# Side-chain swaps in a minibinder against YtxJ

The target is the bacterial bacillithiol system redox-active protein YtxJ.

Target sequence: MAASEASPVFLYKHSTVCPVSGAALQRLRAFLKQAPPGTPEVLMVKVIESRPVSNAIARTLGVKHESPQLILVRDRRAAWSASHHAITGDAILSALSP

Starting binder sequence: QNFLEGYSQKEQIGLFLTELLDYGYDKKELKELFKDEKKAKENFKRVIKEAKKDKRLFRRLKLYYKRIDMRKLRRYAKKNL

Modelled complex:
């Protein structure tokens, strides 16, 4: 993604038919409400409704597709990812820490 | 154990259906496959056979088959697809 060249971004893959995605979204939202300044922007992809985009992410970044899945993109590369119940505020903070 | 441990039946079913939609099934196909409890079990086995070439999906589908209650799968698919 061109946006990650200027600054990191998160790509969040969400399934609209899955309660696991719903729970992960709730945790992600809670984190973002209290996220420190400088936290990368989160761009959501609905994996069923936007399947070509979801597939292109996996292909371009070389990250095996999961849903839900959160990917940190830095310099157009996947620097980190987490899936399912591993998508937590603590995991995100760890991914952003030196 | 496995990546499904700790998830409810609804959560496991949601993951399963999402995996099949990601693989290329559409909602109408899945609704038809799982609309009848007896046929749902047979159709699930057929889906597993079709996935043999995709090693990762094949292993995950077998795990779903062991853990998912067919009655709950039918209900969830009817309501959510």
């Amino acid at each position: 993604m061109a946006a990650s060249e200027a600054s990191p971004v998160f790509l969040y893959k969400h399934s609209t038919v899955c309660p696991v995605s719903g729970a992960a979204l709730q945790r992600l939202r809670a984190f973002l409400k209290q996220a420190p300044p400088g936290t990368p922007e989160v761009l959501m992809v609905k994996v069923i409704e936007s399947r070509p985009v979801s597939n292109a992410i996996a292909r371009t970044l070389g990250v095996k597709h999961e849903s839900p899945q959160l990917i940190l993109v830095r310099d157009r590369r996947a620097a980190w990812s987490a899936s399912h119940h591993a998508i937590t505020g603590d995991a995100i903070l760890s991914a952003l820490s030196p | 154990q496995n990546f499904l441990e700790g998830y409810s039946q609804k959560e496991q079913i949601g993951l399963f259906l999402t995996e099949l939609l990601d693989y290329g099934y559409d909602k109408k196909e899945l609704k038809e496959l799982f609309k009848d409890e007896k046929k749902a079990k047979e159709n699930f086995k057929r889906v597993i056979k079709e996935a043999k070439k995709d090693k990762r999906l094949f292993r995950r589908l077998k795990l779903y088959y062991k853990r998912i209650d067919m009655r709950k799968l039918r209900r969830y698919a009817k309501k959510n697809l």

All structures and changes in binding described here are computed predictions, not measurements.

## Helix 4 and the target's K64–E66 loop

The first mutant carries R56D. In helix 4 of the binder, R56 forms a salt bridge with target E66 but sits near the like-charged target K64. It seems that R56D, placed in the starting sequence, is inconsequential for predicted binding. D56 pairs with target K64 instead. Meanwhile, binder R60 loses its bridge to E66 and ends up near K64, and binder Y7 loses a hydrogen bond to the backbone of target H85. Gains and losses plausibly cancel. The starting design remains the parent sequence, the best so far and the base for the next swap.

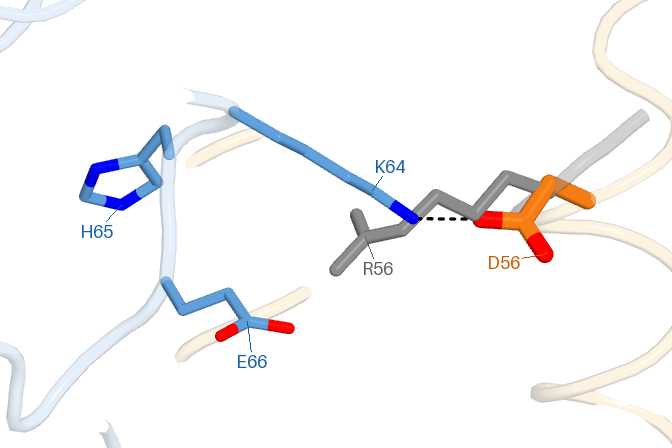
R56D beside target K64, H65 and E66, with the old side chain in gray, the new one in orange and target residues in blue. In every panel, a dashed line is a polar contact in that particular model; the description keeps to bonds found in a majority of the models.

## The margins of helices 5 and 1

N80Q lengthens a helix 5 side chain that only grazes target V17. Carrying N80Q, the binder is essentially unchanged in predicted binding relative to the parent sequence. Q80 grazes V17 too, so the extra methylene appears to add little. The swap is not kept.

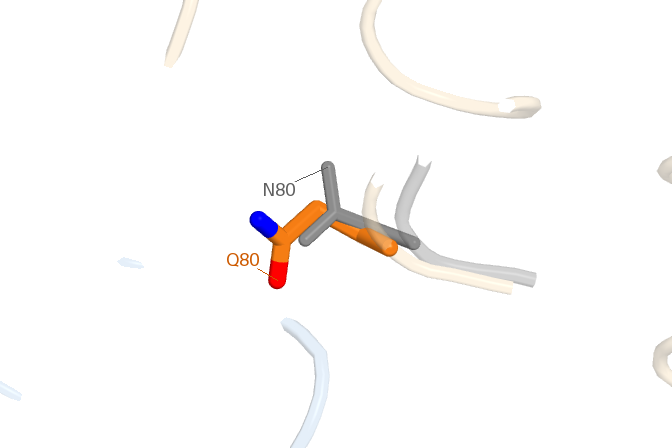
N80Q, with no target residue near enough to draw.

F16M replaces a helix 1 aromatic that has no lasting contact with the target. The thing to know about F16M is that it strengthens the modelled interaction. M16 makes no lasting contact either, so the contacts do not explain the gain. F16M joins the parent sequence.

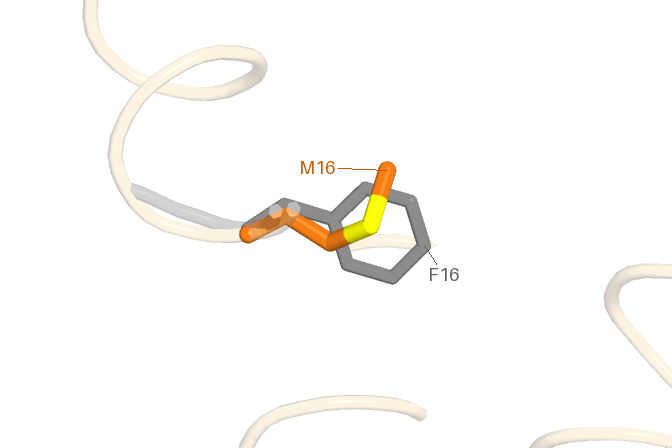
F16M, with no target residue within drawing range.

## Around target S15–V20 and the neighboring loops

T18L and R60Y come together. Binder T18, in helix 1, hydrogen-bonds to target S15 and rests against it, while R60, in helix 4, forms a salt bridge with target E66. The pair greatly weakens predicted binding and is dropped. The mutant cannot be placed reliably on the target. Leucine lacks the hydroxyl and tyrosine lacks the charge, so either loss, or both, could be responsible.

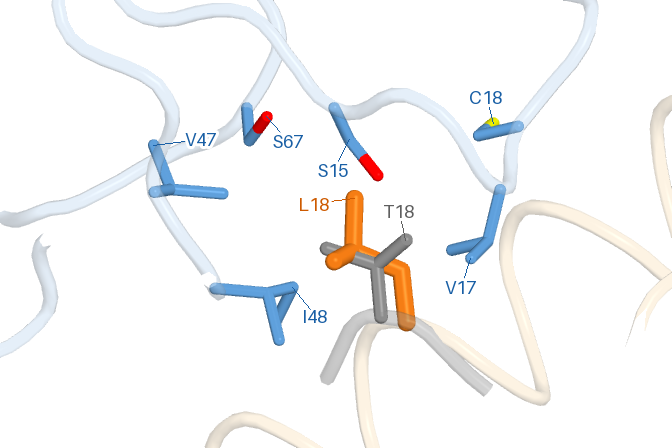
The T18L swap among target S15, V17, C18, V47, I48 and S67.

L15Q puts an amide in helix 1 where leucine lies against target C18 and V20. Under L15Q, the interface is expected to become much weaker, and L15 stays. No trustworthy bound arrangement emerges. A likely reason is that glutamine gives up water on burial and finds little compensation on this nonpolar patch.

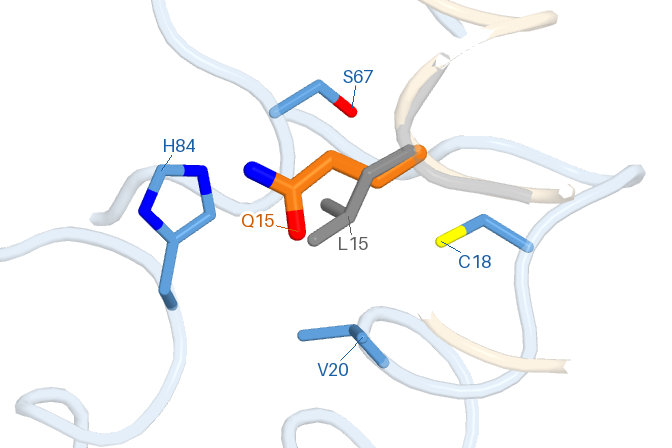
L15Q laid onto the parent sequence's pose, near target C18, V20, S67 and H84.

Y76V shrinks a helix 5 residue that leans on target P19 and hydrogen-bonds to the backbone of target V17. For Y76V against this target, the prediction is strongly unfavorable, and the swap is discarded. The binder's position becomes uncertain. Valine cannot make the side-chain hydrogen bond and is probably too short to cover the proline as a ring does.

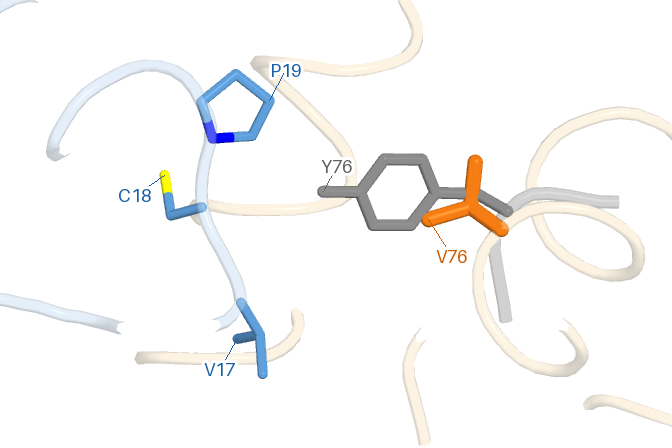
Y76V beside target V17, C18 and P19.

Y7H alters a binder loop residue that touches target V20 and H85 and hydrogen-bonds to the H85 backbone. It seems that Y7H, placed in the parent sequence, is highly unfavorable to predicted binding. There is no dependable pose to inspect, but the smaller, more polar histidine may fail to span the two target segments. Y7 is retained.

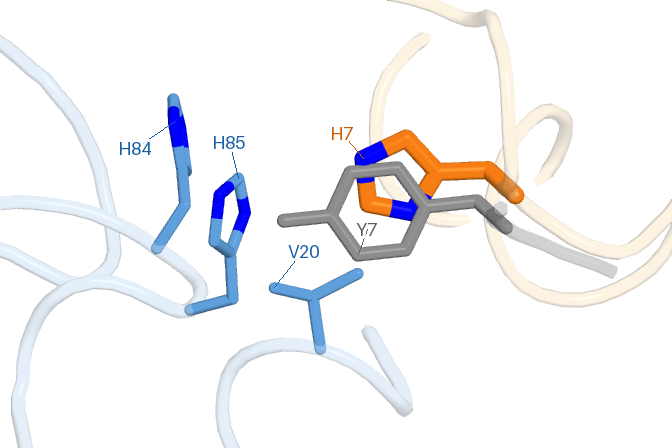
Y7H beside target V20, H84 and H85.

Y76F and K79R both lie in helix 5. The first removes the hydroxyl from the tyrosine that meets target V17 and P19, and the second replaces a lysine with no persistent target contact. Carrying both, the binder is predicted to bind about as well as the parent sequence, and neither is kept. F76 still covers P19 without the hydrogen bond, R79 finds no regular partner, and binder R56 stops resting against target K64. Set beside Y76V, this suggests that the ring matters more than the hydroxyl.

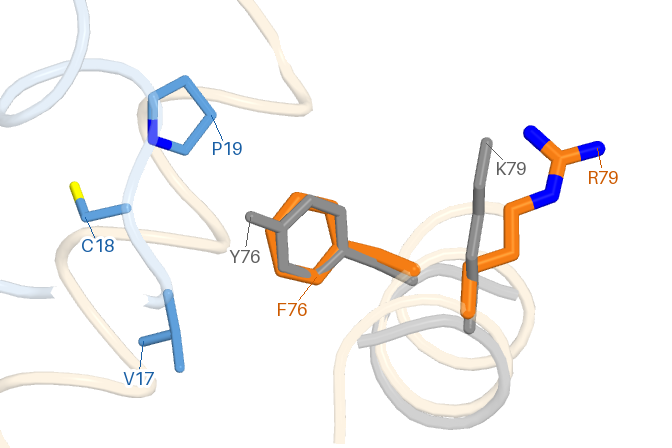
Y76F and K79R, with target V17, C18 and P19.

G14M and L15W enlarge adjacent helix 1 residues. G14 only brushes target V17, C18 and P19, while L15 sits on target C18 and V20. The thing to know about this pair is that it sharply weakens the computed interaction, so it is dropped. No reliable complex is obtained. The added bulk may hold the helix off the target, though the blame cannot be assigned to either swap.

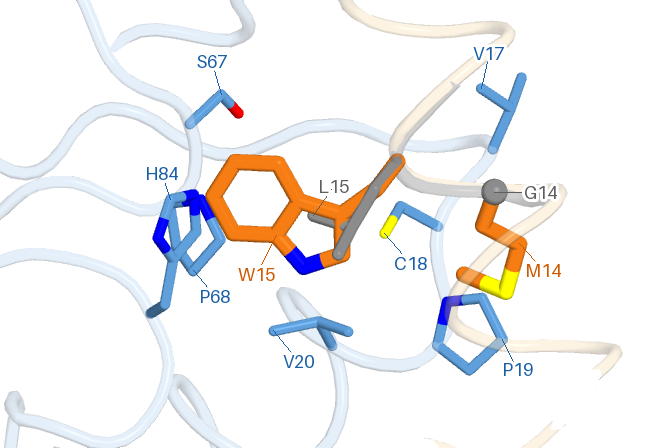
G14M and L15W laid onto the parent sequence's pose, with target residues including V17, C18, P19 and V20.

Y76F now comes alone, at the tyrosine that contacts target P19 and the V17 backbone. Y76F leaves predicted binding about unchanged. Phenylalanine again keeps the P19 contact and gives up the hydrogen bond, supporting the inference that an aromatic face against proline does most of the work here. The parent sequence keeps Y76.

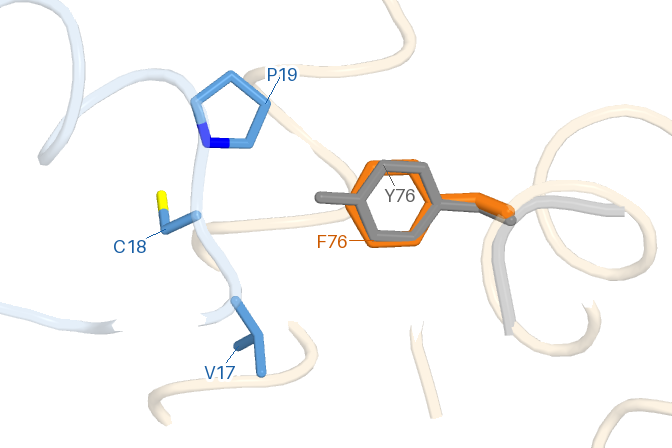
Y76F beside target V17, C18 and P19.

## Target H65 and its surroundings

R56N removes a charge from helix 4. In the current parent sequence, R56 bridges to target E66, hydrogen-bonds to the backbone of target H65 and lies against the like-charged target K64. Under R56N, the interface is predicted to become weaker, and R56 stays. N56 holds no stable contact. As with R56D, binder R60 loses its E66 bridge and sits near K64, and binder Y7 loses its hydrogen bond. Aspartate offered a replacement salt bridge and asparagine cannot, which may explain the difference.

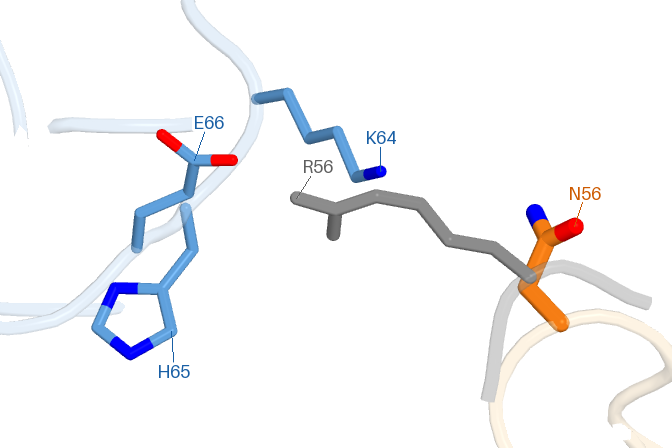
R56N beside target K64, H65 and E66.

D22Y replaces a helix 1 aspartate that touches and hydrogen-bonds to target H65. For D22Y against this target, the prediction is favorable. Y22 nestles against target V47, R51, S54, N55 and H65. It hydrogen-bonds to S54 and to both the side chain and backbone of N55, while its own backbone bonds to R51. Binder L21 also gains contact with target V17. The long ring with a polar tip seems to reach a helical patch that aspartate cannot. D22Y joins F16M in the parent sequence.

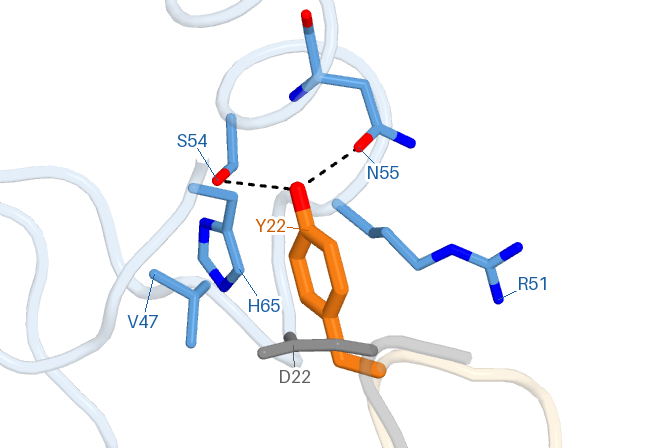
D22Y among target V47, R51, S54, N55 and H65.

## Helices 4 and 5 and the interface periphery

R60Y is now paired with Y76W. Binder R60 forms a salt bridge with target E66, and Y76 contacts target P19 and the V17 backbone. It seems that these swaps, placed in the parent sequence, are very unfavorable to modelled binding, and both are discarded. Y60 hardly reaches E66, and W76 stays on P19 without the hydrogen bond. Since Y76F loses that bond harmlessly, the missing salt bridge or tryptophan's bulk is a likelier cause. R60Y appears in both this pair and the one with T18L, which casts suspicion on it without isolating it.

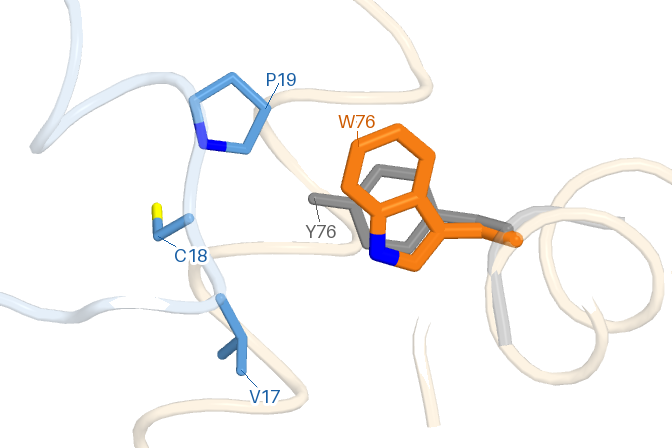
The Y76W swap beside target V17, C18 and P19.

E42K reverses a charge in helix 3, and A77V enlarges a side chain in helix 5. Neither original residue contacts the target consistently. Carrying both, the binder is improved in predicted binding relative to the parent sequence. K42 and V77 also lack consistent contacts, so the interface offers no explanation, and neither swap can claim the credit alone. Both enter the parent sequence.

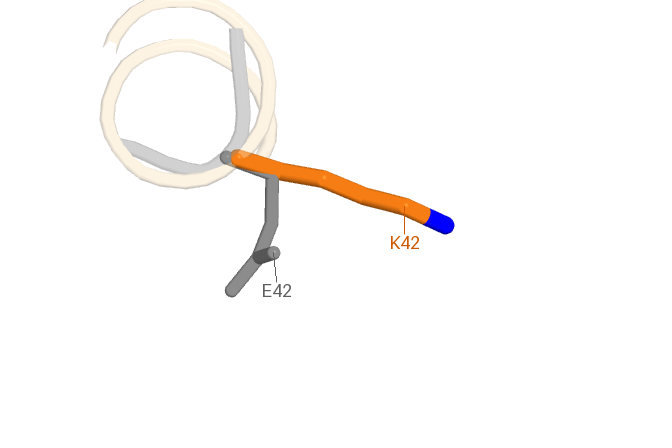
The E42K swap, with no target residue close enough to show.

E19D in helix 1 and K72R in helix 5 preserve charge at two binder positions without regular target partners. The thing to know about this pair is that it leaves the predicted interaction much as it was. D19 and R72 gain no partners, which fits the lack of change. Neither is carried forward.

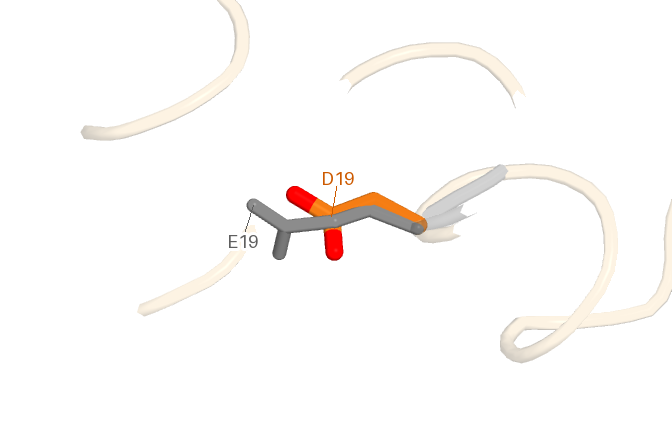
The E19D swap, with no target residue near enough to appear.

## The patches at target H85 and R51

Y7L puts an aliphatic side chain in the binder loop, where tyrosine touches target V20 and H85 and bonds to the H85 backbone. Y7L severely weakens computed binding and is dropped. As with histidine, the bound arrangement is uncertain. Neither a small polar ring nor plain hydrophobicity appears sufficient, so tyrosine's reach, its hydroxyl or both probably matter.

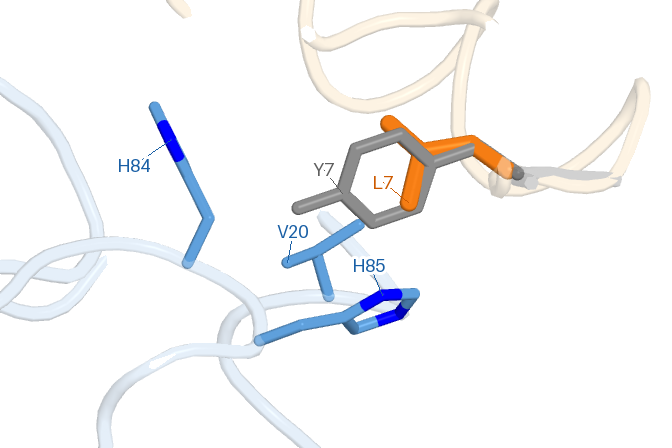
Y7L laid onto the parent sequence's pose, near target V20, H84 and H85.

Y22L replaces the helix 1 tyrosine that engages target V47, R51, S54, N55 and H65. Under Y22L, the interface is expected to become far weaker, and Y22 stays. L22 still touches V47, R51 and H65, and the backbone bond to R51 passes to binder L21, but all contact with S54 and N55 disappears. Nonpolar packing alone apparently cannot replace the tyrosine's reach and hydrogen bonds.

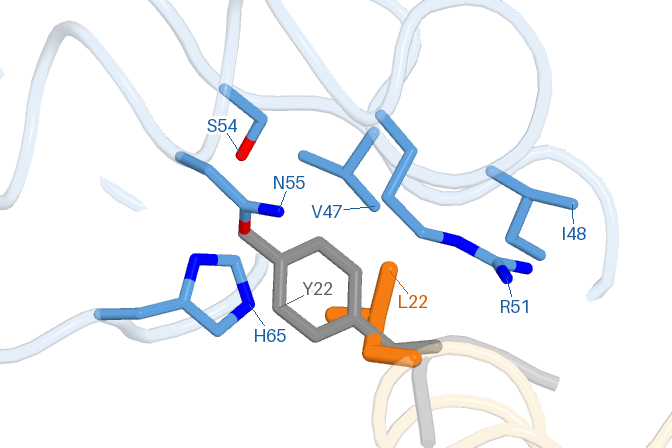
Y22L among target V47, I48, R51, S54, N55 and H65.

## What YtxJ wants from a binder

The best design carries F16M, D22Y, E42K and A77V, and is predicted to bind far better than the starting design.

Final binder sequence: QNFLEGYSQKEQIGLMLTELLYYGYDKKELKELFKDEKKAKKNFKRVIKEAKKDKRLFRRLKLYYKRIDMRKLRRYVKKNL

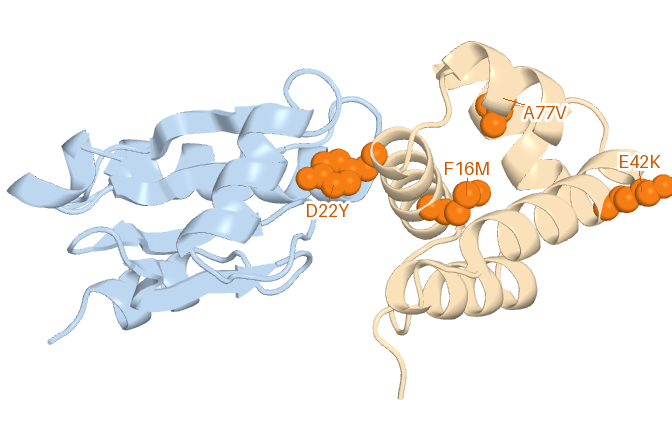
The whole final complex, with the target in pale blue, the binder in pale orange and side chains that differ from the start as orange spheres.

The predictions favor a binder that covers target V17–V20 with well-fitted nonpolar groups. That means leucine at binder position 15, against C18 and V20, and tyrosine or phenylalanine at 76, against P19. They also favor two tyrosines that combine packing with hydrogen bonds: Y7 across target V20 and H85, and Y22 reaching target S54 and N55. Near target K64 and E66, position 56 does better with a side chain that forms a salt bridge, whether arginine or aspartate. Binder T18 and R60 are sensible to keep for their bonds to target S15 and E66, although neither is tested alone. M16 and the K42/V77 pair are favored for reasons the contacts do not reveal.

The predictions argue against glutamine at binder position 15, added bulk at 14 and 15 together, valine at 76, histidine or leucine at 7, leucine at 22 and asparagine at 56, as well as R60Y combined with either T18L or Y76W.